Designing a nanobody against ribosomal protein bS16

A helical glutamine, able both to donate and to accept hydrogen bonds, lay amid the lysines and hydrophobic residues of the binding site. The target was bS16, a protein of the bacterial small ribosomal subunit, and the binder was a nanobody. All structures and binding effects described here were inferred by computation, and none was measured.

Target sequence: MGVRIRLRRAGKTNAPFYQIIVADARAPRDGKFIEKLGYYDPRNENLHIKMDRLQEWVKKGAQLSNPVKVLVKRWQKEKGETSKEEVRNDEGTD

Starting nanobody: QVQLVESGGGLVQAEGSLRLSCLVSGDVDIFYTAGWYRQAPGKQREFVARIDFLGDLNYADSVRGRFTISKDNSKKTLYLQMGSLQPEDTAVYYCRLISLGIYWGQGTQVTVSS

The predicted pose of the binder on its target:
């Protein structure tokens, strides 16, 4: 019996909004979930992830869905590009 | 919490090879992005290579085909295999890891002589 971290669609048909949730792998896609970890709004590309909570679930064996893997990769890239501790010479070489 | 220690630098002749290691200690989760950067004297620090938590690799154009990044999760070690080294590769090489935070090592000097 597995736990998955996946997207849950919210909002209207013509204005989709996605929640990043922890759920039992057998749960229906629009059913109950254990915890909300964040969201992704494709209209303005806003992304928010409670990465400390996500990492704790993965340590307990939760599996990321492919869409969530993509969002986590984006989150890490954005964090590496916008950190005030990062020197400017990292830009433009990616 | 997370500490990075680079090693394996040194003096090598042009066309030579060198393998850098970055030992990662502390509570590092299985999903992190790690990479190598370098800074030559008087120049800005520049990207060299990166491996993300999905295993996807990225290289700067100046090193593609000559350098190989890899990791050994059992040893918590990131590697940079450098081949066909040229004097222009002379720099301090830094390991970087991104997880909940951003972590840098103190660097290891690589010097390539003609």
């Amino acid at each position: 019996m597995g736990v998955r971290i996946r997207l849950r669609r919210a909002g209207k048909t013509n204005a989709p909004f996605y929640q990043i949730i922890v759920a039992d792998a057998r749960a229906p896609r629009d059913g109950k979930f254990i915890e909300k970890l964040g969201y992704y709004d494709p209209r303005n590309e806003n992304l928010h992830i409670k990465m400390d909570r996500l990492q704790e679930w993965v340590k307990k064996g939760a599996q990321l869905s492919n869409p969530v893997k993509v969002l986590v990769k984006r989150w890490q890239k954005e964090k590496g590009e916008t950190s005030k501790e990062e020197v400017r010479n990292d830009e433009g070489t990616d | 919490q997370v500490q990075l220690v680079e090693s394996g630098g040194g003096l090598v002749q042009a066309e030579g090879s060198l393998r850098l290691s970055c030992l990662v200690s502390g509570d590092v989760d299985i999903f992190y992005t790690a990479g190598w950067y370098r800074q030559a004297p008087g120049k800005q620090r520049e990207f060299v290579a990166r491996i993300d938590f999905l295993g996807d690799l990225n290289y700067a154009d100046s090193v593609r085909g000559r350098f190989t990044i890899s990791k050994d999760n059992s040893k918590k070690t990131l590697y940079l295999q450098m081949g066909s080294l040229q004097p222009e590769d002379t720099a301090v090489y830094y390991c970087r890891l991104i997880s909940l935070g951003i972590y840098w090592g103190q660097g290891t000097q690589v010097t390539v002589s003609s």

Residues are numbered sequentially along each chain, without an antibody scheme. That glutamine, the target's Gln76, initially met the binder's Phe31, Thr33 and Phe53. Each mutant was made from the best design so far and compared with it.

1. I102V, in CDR3, was predicted to be neutral. Valine lay against the target's Lys79 and Ser83 just as isoleucine had, so the extra carbon seemed dispensable. Isoleucine stayed.

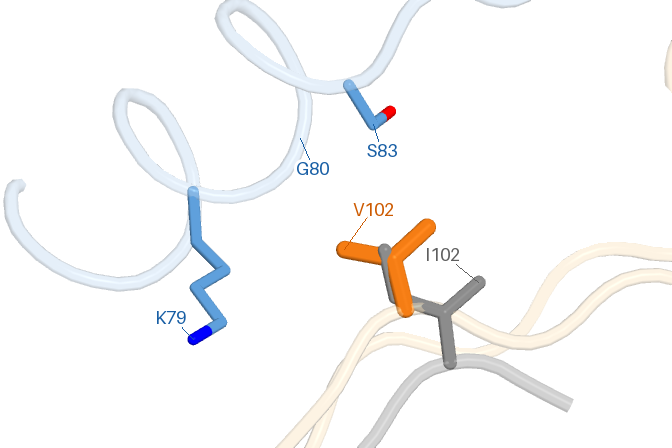
I102V near the target's Lys79 and Ser83, with the old side chain gray, the new one orange and target residues blue. These views use one predicted model apiece and draw its polar contacts as dashes; the discussion ignores those that don't recur across predictions.

2. N58R+L100Y was predicted to be damaging and was dropped. In CDR2, Asn58 had only grazed the target's Asp94, while Leu100 in CDR3 had rested on its Met51 and Asp52. Both swaps added bulk, but the mutant had no reliable pose, and neither could be blamed alone.

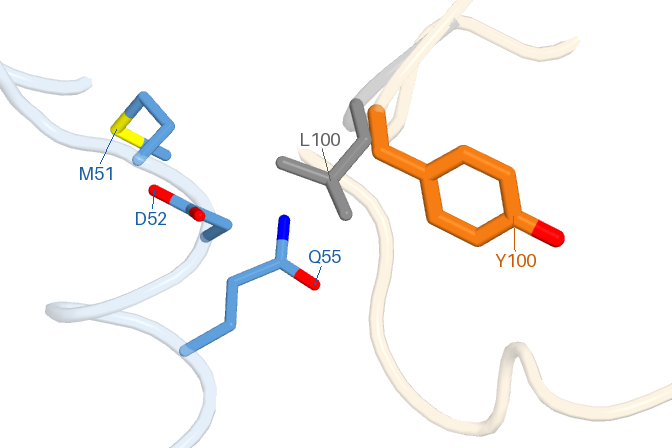
L100Y laid onto the earlier design's pose, near the target's Met51, Asp52 and Gln55.

3. T33H+F53H was predicted to be strongly deleterious and was discarded. Thr33 in CDR1 had hydrogen-bonded to the target's Gln76, and Phe53 in CDR2 had covered its Lys69, Val72, Lys73 and Gln76. No dependable pose emerged. Histidine may have been too large at the first position, too polar at the second, or both.

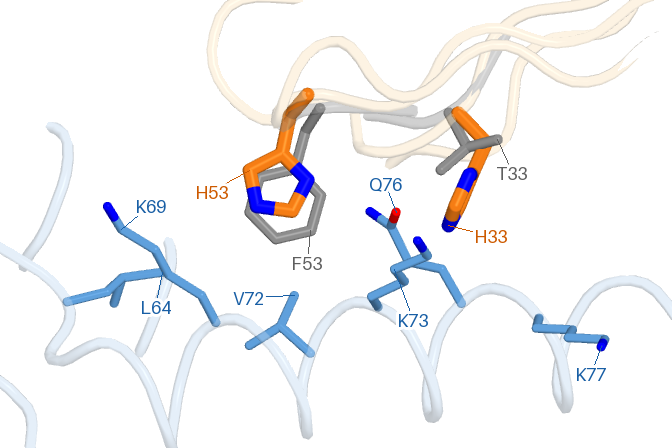
T33H+F53H laid onto the earlier design's pose, near the target's Lys69, Val72, Lys73 and Gln76.

4. F31P, in CDR1, was predicted to be damaging, so phenylalanine remained. It had packed against the target's Leu54, Gln55 and Val58, with a backbone hydrogen bond to Gln76. Proline is short, restricts the backbone and lacks an amide hydrogen, any of which might explain why the mutant could not be placed with confidence.

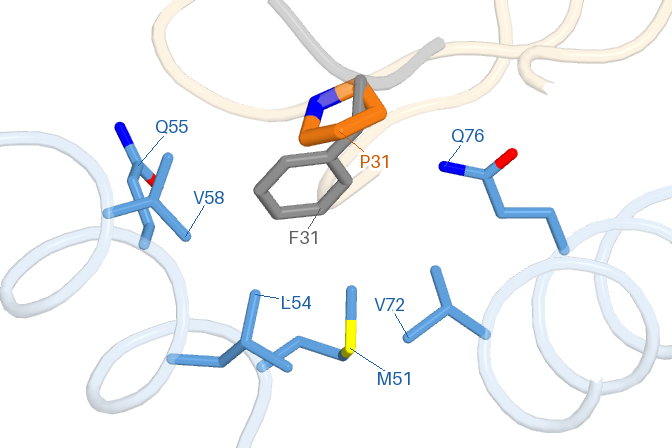
F31P near the target's Leu54, Gln55, Val58 and Gln76.

5. R50K, in CDR2, was predicted to be tolerated, without improvement. Arginine had brushed the target's Asp94, whereas lysine formed a salt bridge with its Glu91, as the binder's Arg96 now also did. Ion pairs with this acidic tail, probably mobile and exposed to water, may have been worth little. The swap was not kept.

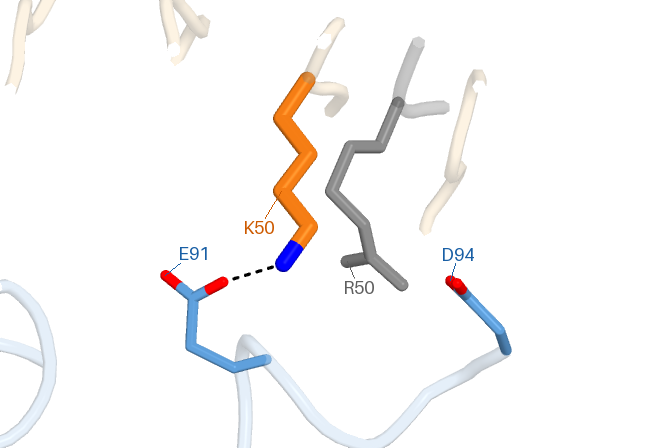
R50K near the target's Glu91 and Asp94.

6. For D27E, in CDR1, the prediction was neutral. Neither acid touched the target consistently, so lengthening the side chain had little to change. The framework's Phe47 gained contact with the target's Glu91, but the best design so far stood.

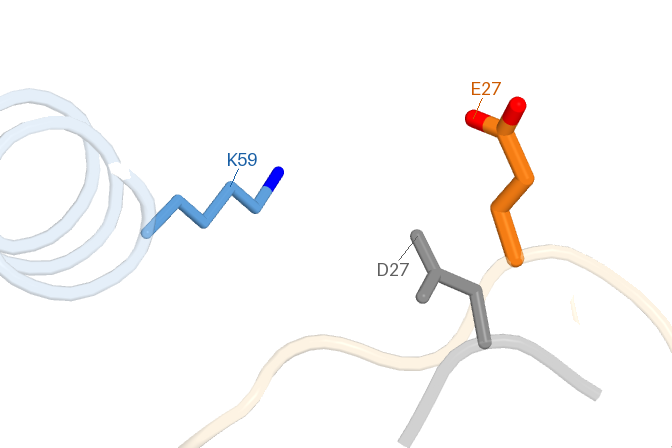
D27E near the target's Lys59.

7. D27T+F53W was predicted to be tolerated, with no gain, and was set aside. Binder position 27 still had no lasting contact. Tryptophan at 53 kept the target's Lys69 and Val72 and reached its Leu64, but gave up Lys73 and Gln76, while the binder's Leu54 picked up Lys73. This surface apparently accepted a larger ring.

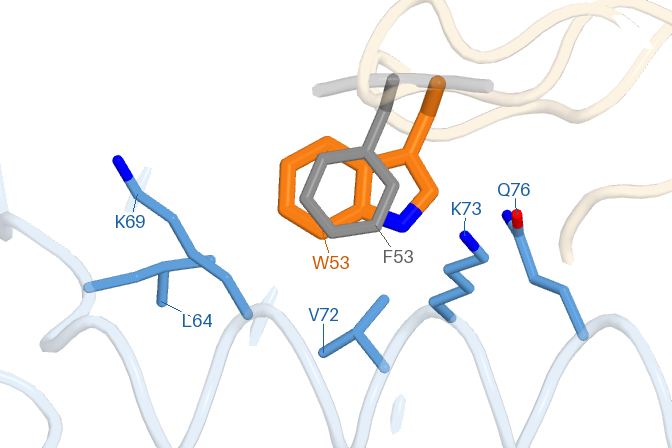
F53W near the target's Leu64, Lys69, Val72, Lys73 and Gln76.

8. D29V, in CDR1, was predicted to be neutral. Aspartate had leaned on the target's Gln55, which valine scarcely reached. Neither that packing nor the negative charge seemed essential, though aspartate was retained.

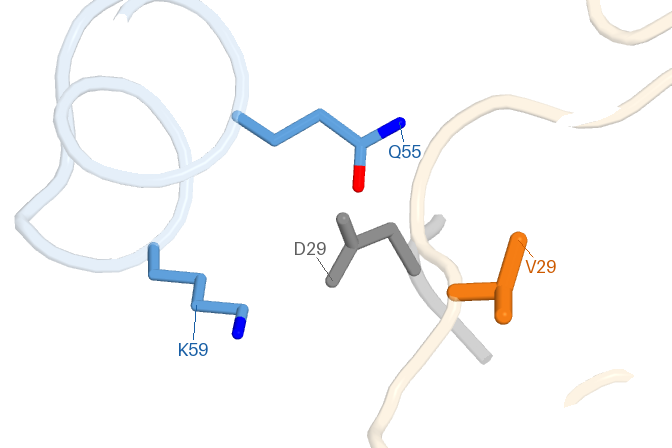
D29V near the target's Gln55 and Lys59.

9. L100S was predicted to be beneficial and became the best design so far. Serine kept leucine's contacts with the target's Met51 and Asp52, and a hydrogen bond to Asp52 replaced a backbone bond to Lys79. A small hydroxyl plausibly suited the carboxylate better than a hydrocarbon did. The binder's Phe31 and Thr33 also gained backbone bonds to the target's Gln55 and Gln76, respectively, although Phe31 lost its packing on the target's Leu54 and Gln55.

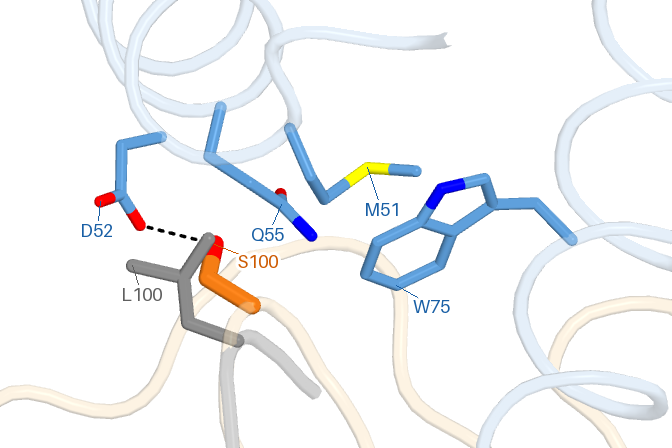
L100S near the target's Met51, Asp52 and Gln55.

10. I30Y+S100K was predicted to be severely damaging and was rejected. Ile30 in CDR1 had packed on the target's Val58, and Ser100 had bonded to its Asp52. Although lysine could in principle pair with that aspartate, no credible pose was found. Either larger side chain may have crowded the interface.

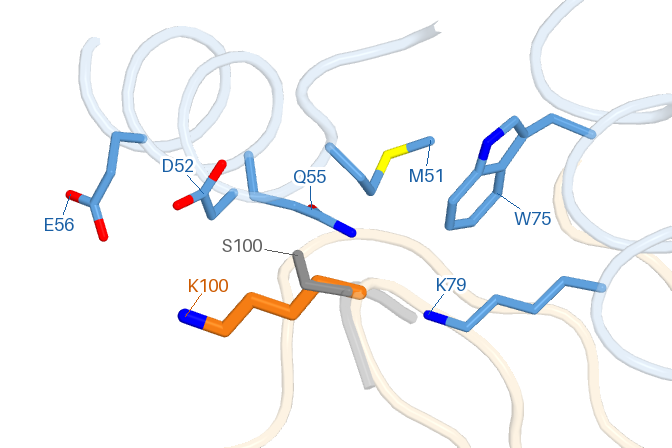
S100K near the target's Met51, Asp52 and Gln55.

11. F31M was predicted to be advantageous and was carried forward. Methionine preserved the backbone bonds to the target's Gln55 and Gln76 and the packing on Val58 and Leu64, while regaining packing on its Leu54 and Gln55. A flexible hydrophobic chain probably fitted this patch better than a rigid ring. Nearby, the binder's Ile30 lost a backbone bond to Gln55 but reached the target's Lys59, whose salt bridge with the binder's Asp29 disappeared.

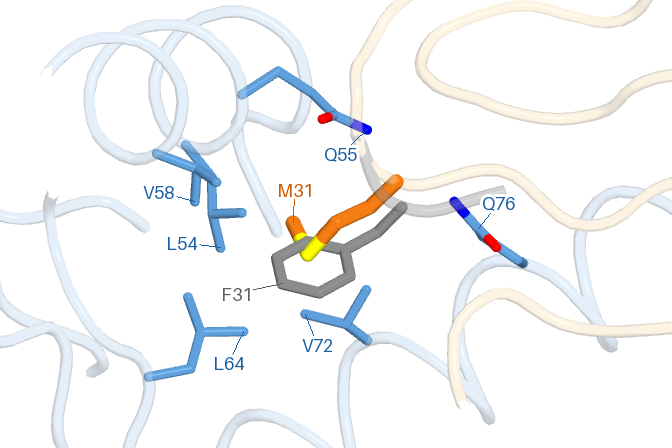
F31M near the target's Leu54, Gln55, Val58, Leu64 and Gln76.

12. I30S was predicted to be highly deleterious, and isoleucine stayed. It had lain against the target's Val58 and Lys59, and the serine mutant had no trustworthy pose. As this was a single swap, it suggested that position 30 needed hydrophobic bulk, either for that packing or to shape CDR1.

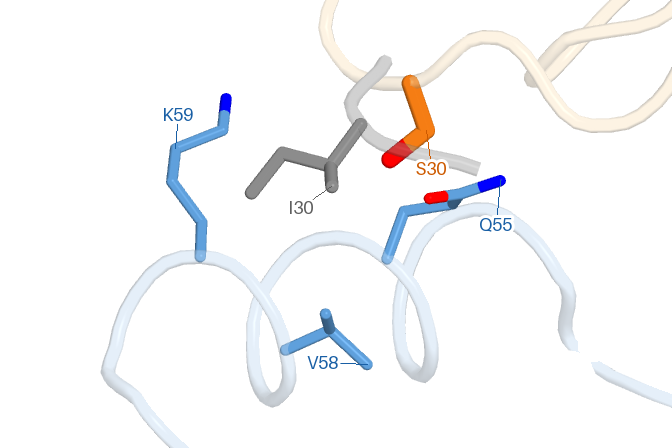
I30S laid onto the earlier design's pose, near the target's Gln55, Val58 and Lys59.

13. Y32Q, in CDR1, was predicted to be very damaging and was not adopted. Both residues made only glancing contact with the target's Gln76, yet the pose shifted and the binder's Thr33 lost its backbone bond to that glutamine. The ring may have supported the loop, a role that direct contacts would not reveal.

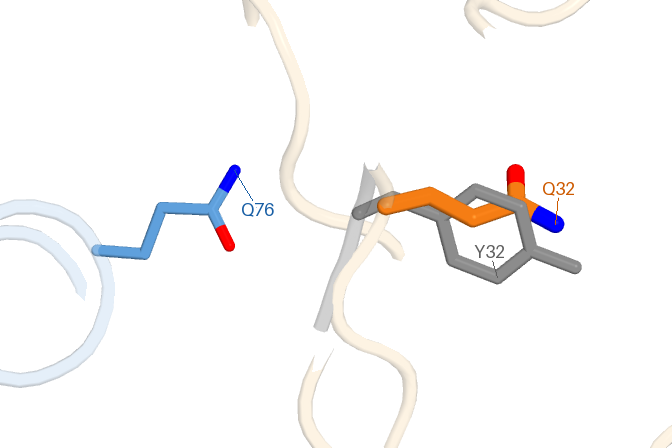
Y32Q near the target's Gln76.

14. D29N was predicted to be deleterious, so aspartate remained. Asparagine replaced packing on the target's Gln55 with hydrogen bonds to its side chain and backbone. However, the binder's Ile30 came away from the target's Val58 and Lys59, and Met31 from Gln55. Lost packing may have outweighed the new bonds; charge loss alone was an unlikely cause, since valine had been tolerated.

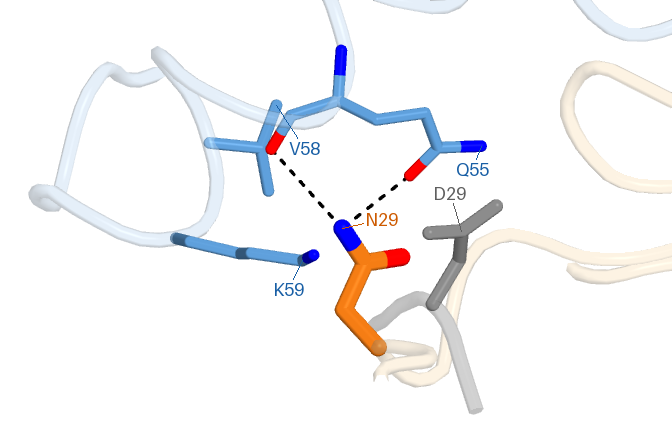
D29N near the target's Gln55, Val58 and Lys59.

15. M31L+G101S was predicted to be beneficial and became the best design so far. Leucine kept methionine's backbone bonds and its packing on the target's Gln55, Val58 and Leu64, though not on the target's Leu54. In CDR3, Ser101 hardly touched the target's Lys79, like the glycine before it. The binder's Ser99 gained a backbone bond to Gln76, while Arg96 lost a bond to the target's Gly80. Both swaps might have reduced flexibility, but their contributions could not be separated.

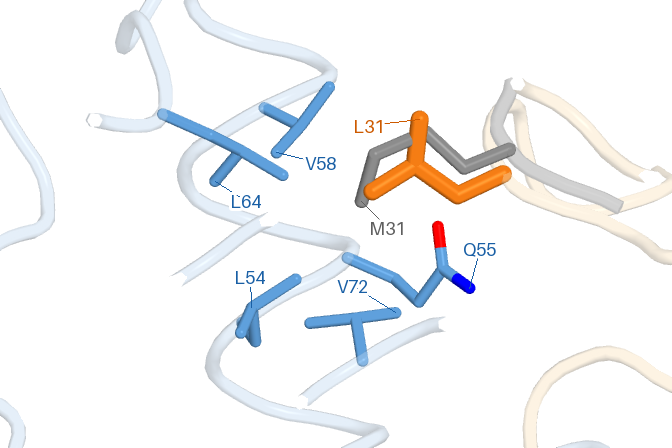
M31L near the target's Leu54, Gln55, Val58 and Leu64.

16. D29S was predicted to be neutral and was not kept. In place of aspartate's packing, serine hydrogen-bonded to the target's Gln55 and touched its Lys59. The binder's Ile30 lost Val58 and Lys59, as it had with D29N, so that loss alone did not explain why asparagine had fared worse.

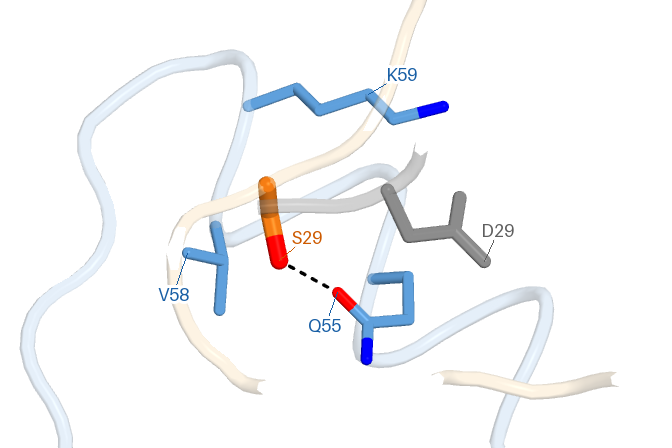
D29S near the target's Gln55, Val58 and Lys59.

17. I102V, in this newer background, was again predicted to be tolerated. Either side chain rested on the target's Lys79. The binder's Ile30 and Arg96 regained hydrogen bonds to the target's Gln55 and Gly80, respectively, without a net benefit, and isoleucine stayed.

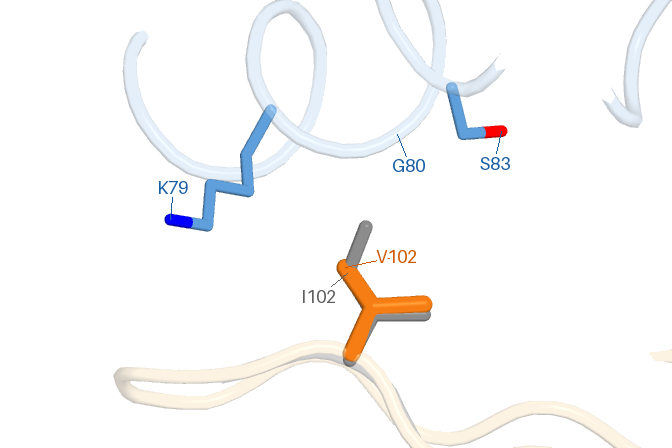
I102V near the target's Lys79, Gly80 and Ser83.

The best design overall was mutant 15, carrying F31L+L100S+G101S relative to the start. It was predicted to be far better than the starting nanobody, and its interface was modelled with confidence.

Final nanobody: QVQLVESGGGLVQAEGSLRLSCLVSGDVDILYTAGWYRQAPGKQREFVARIDFLGDLNYADSVRGRFTISKDNSKKTLYLQMGSLQPEDTAVYYCRLISSSIYWGQGTQVTVSS

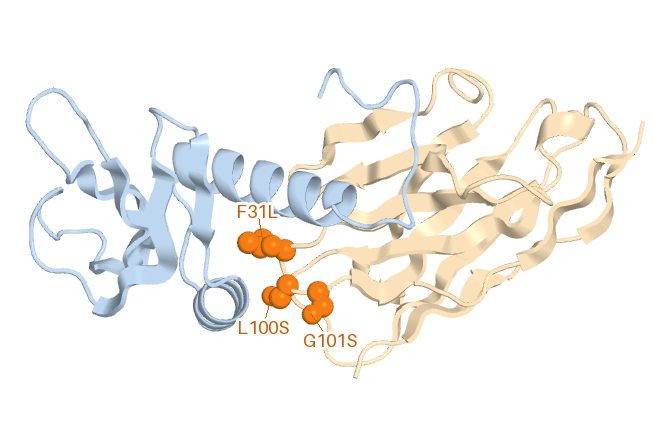
The final complex, with the target pale blue, the binder pale orange and side chains that differ from the start as orange spheres.

For this target, the predictions favored aliphatic side chains in CDR1: isoleucine at binder position 30 against the target's Val58 and Lys59, and methionine or leucine at 31 against its Gln55, Val58 and Leu64. They favored keeping Tyr32, and placing serine at 100 to bond with the target's Asp52. The target's Gln76 was the hub, hydrogen-bonded to binder residues 31, 33, 98 and 99, largely through their backbone. A large aromatic at binder position 53 suited the target's Lys69 and Val72. The binder's Asp52 and Asp56 paired with the target's Lys73, although they were never varied.

Binder positions 27, 50 and 102 accepted the swaps tried, and 29 accepted valine or serine. The predictions argued against asparagine at 29, serine at 30, proline at 31 and glutamine at 32. Histidines at 33 and 53, tyrosine at 30, arginine at 58, and tyrosine or lysine at 100 were also disfavored, but only in paired swaps. Extra salt bridges to the target's acidic tail brought no predicted advantage.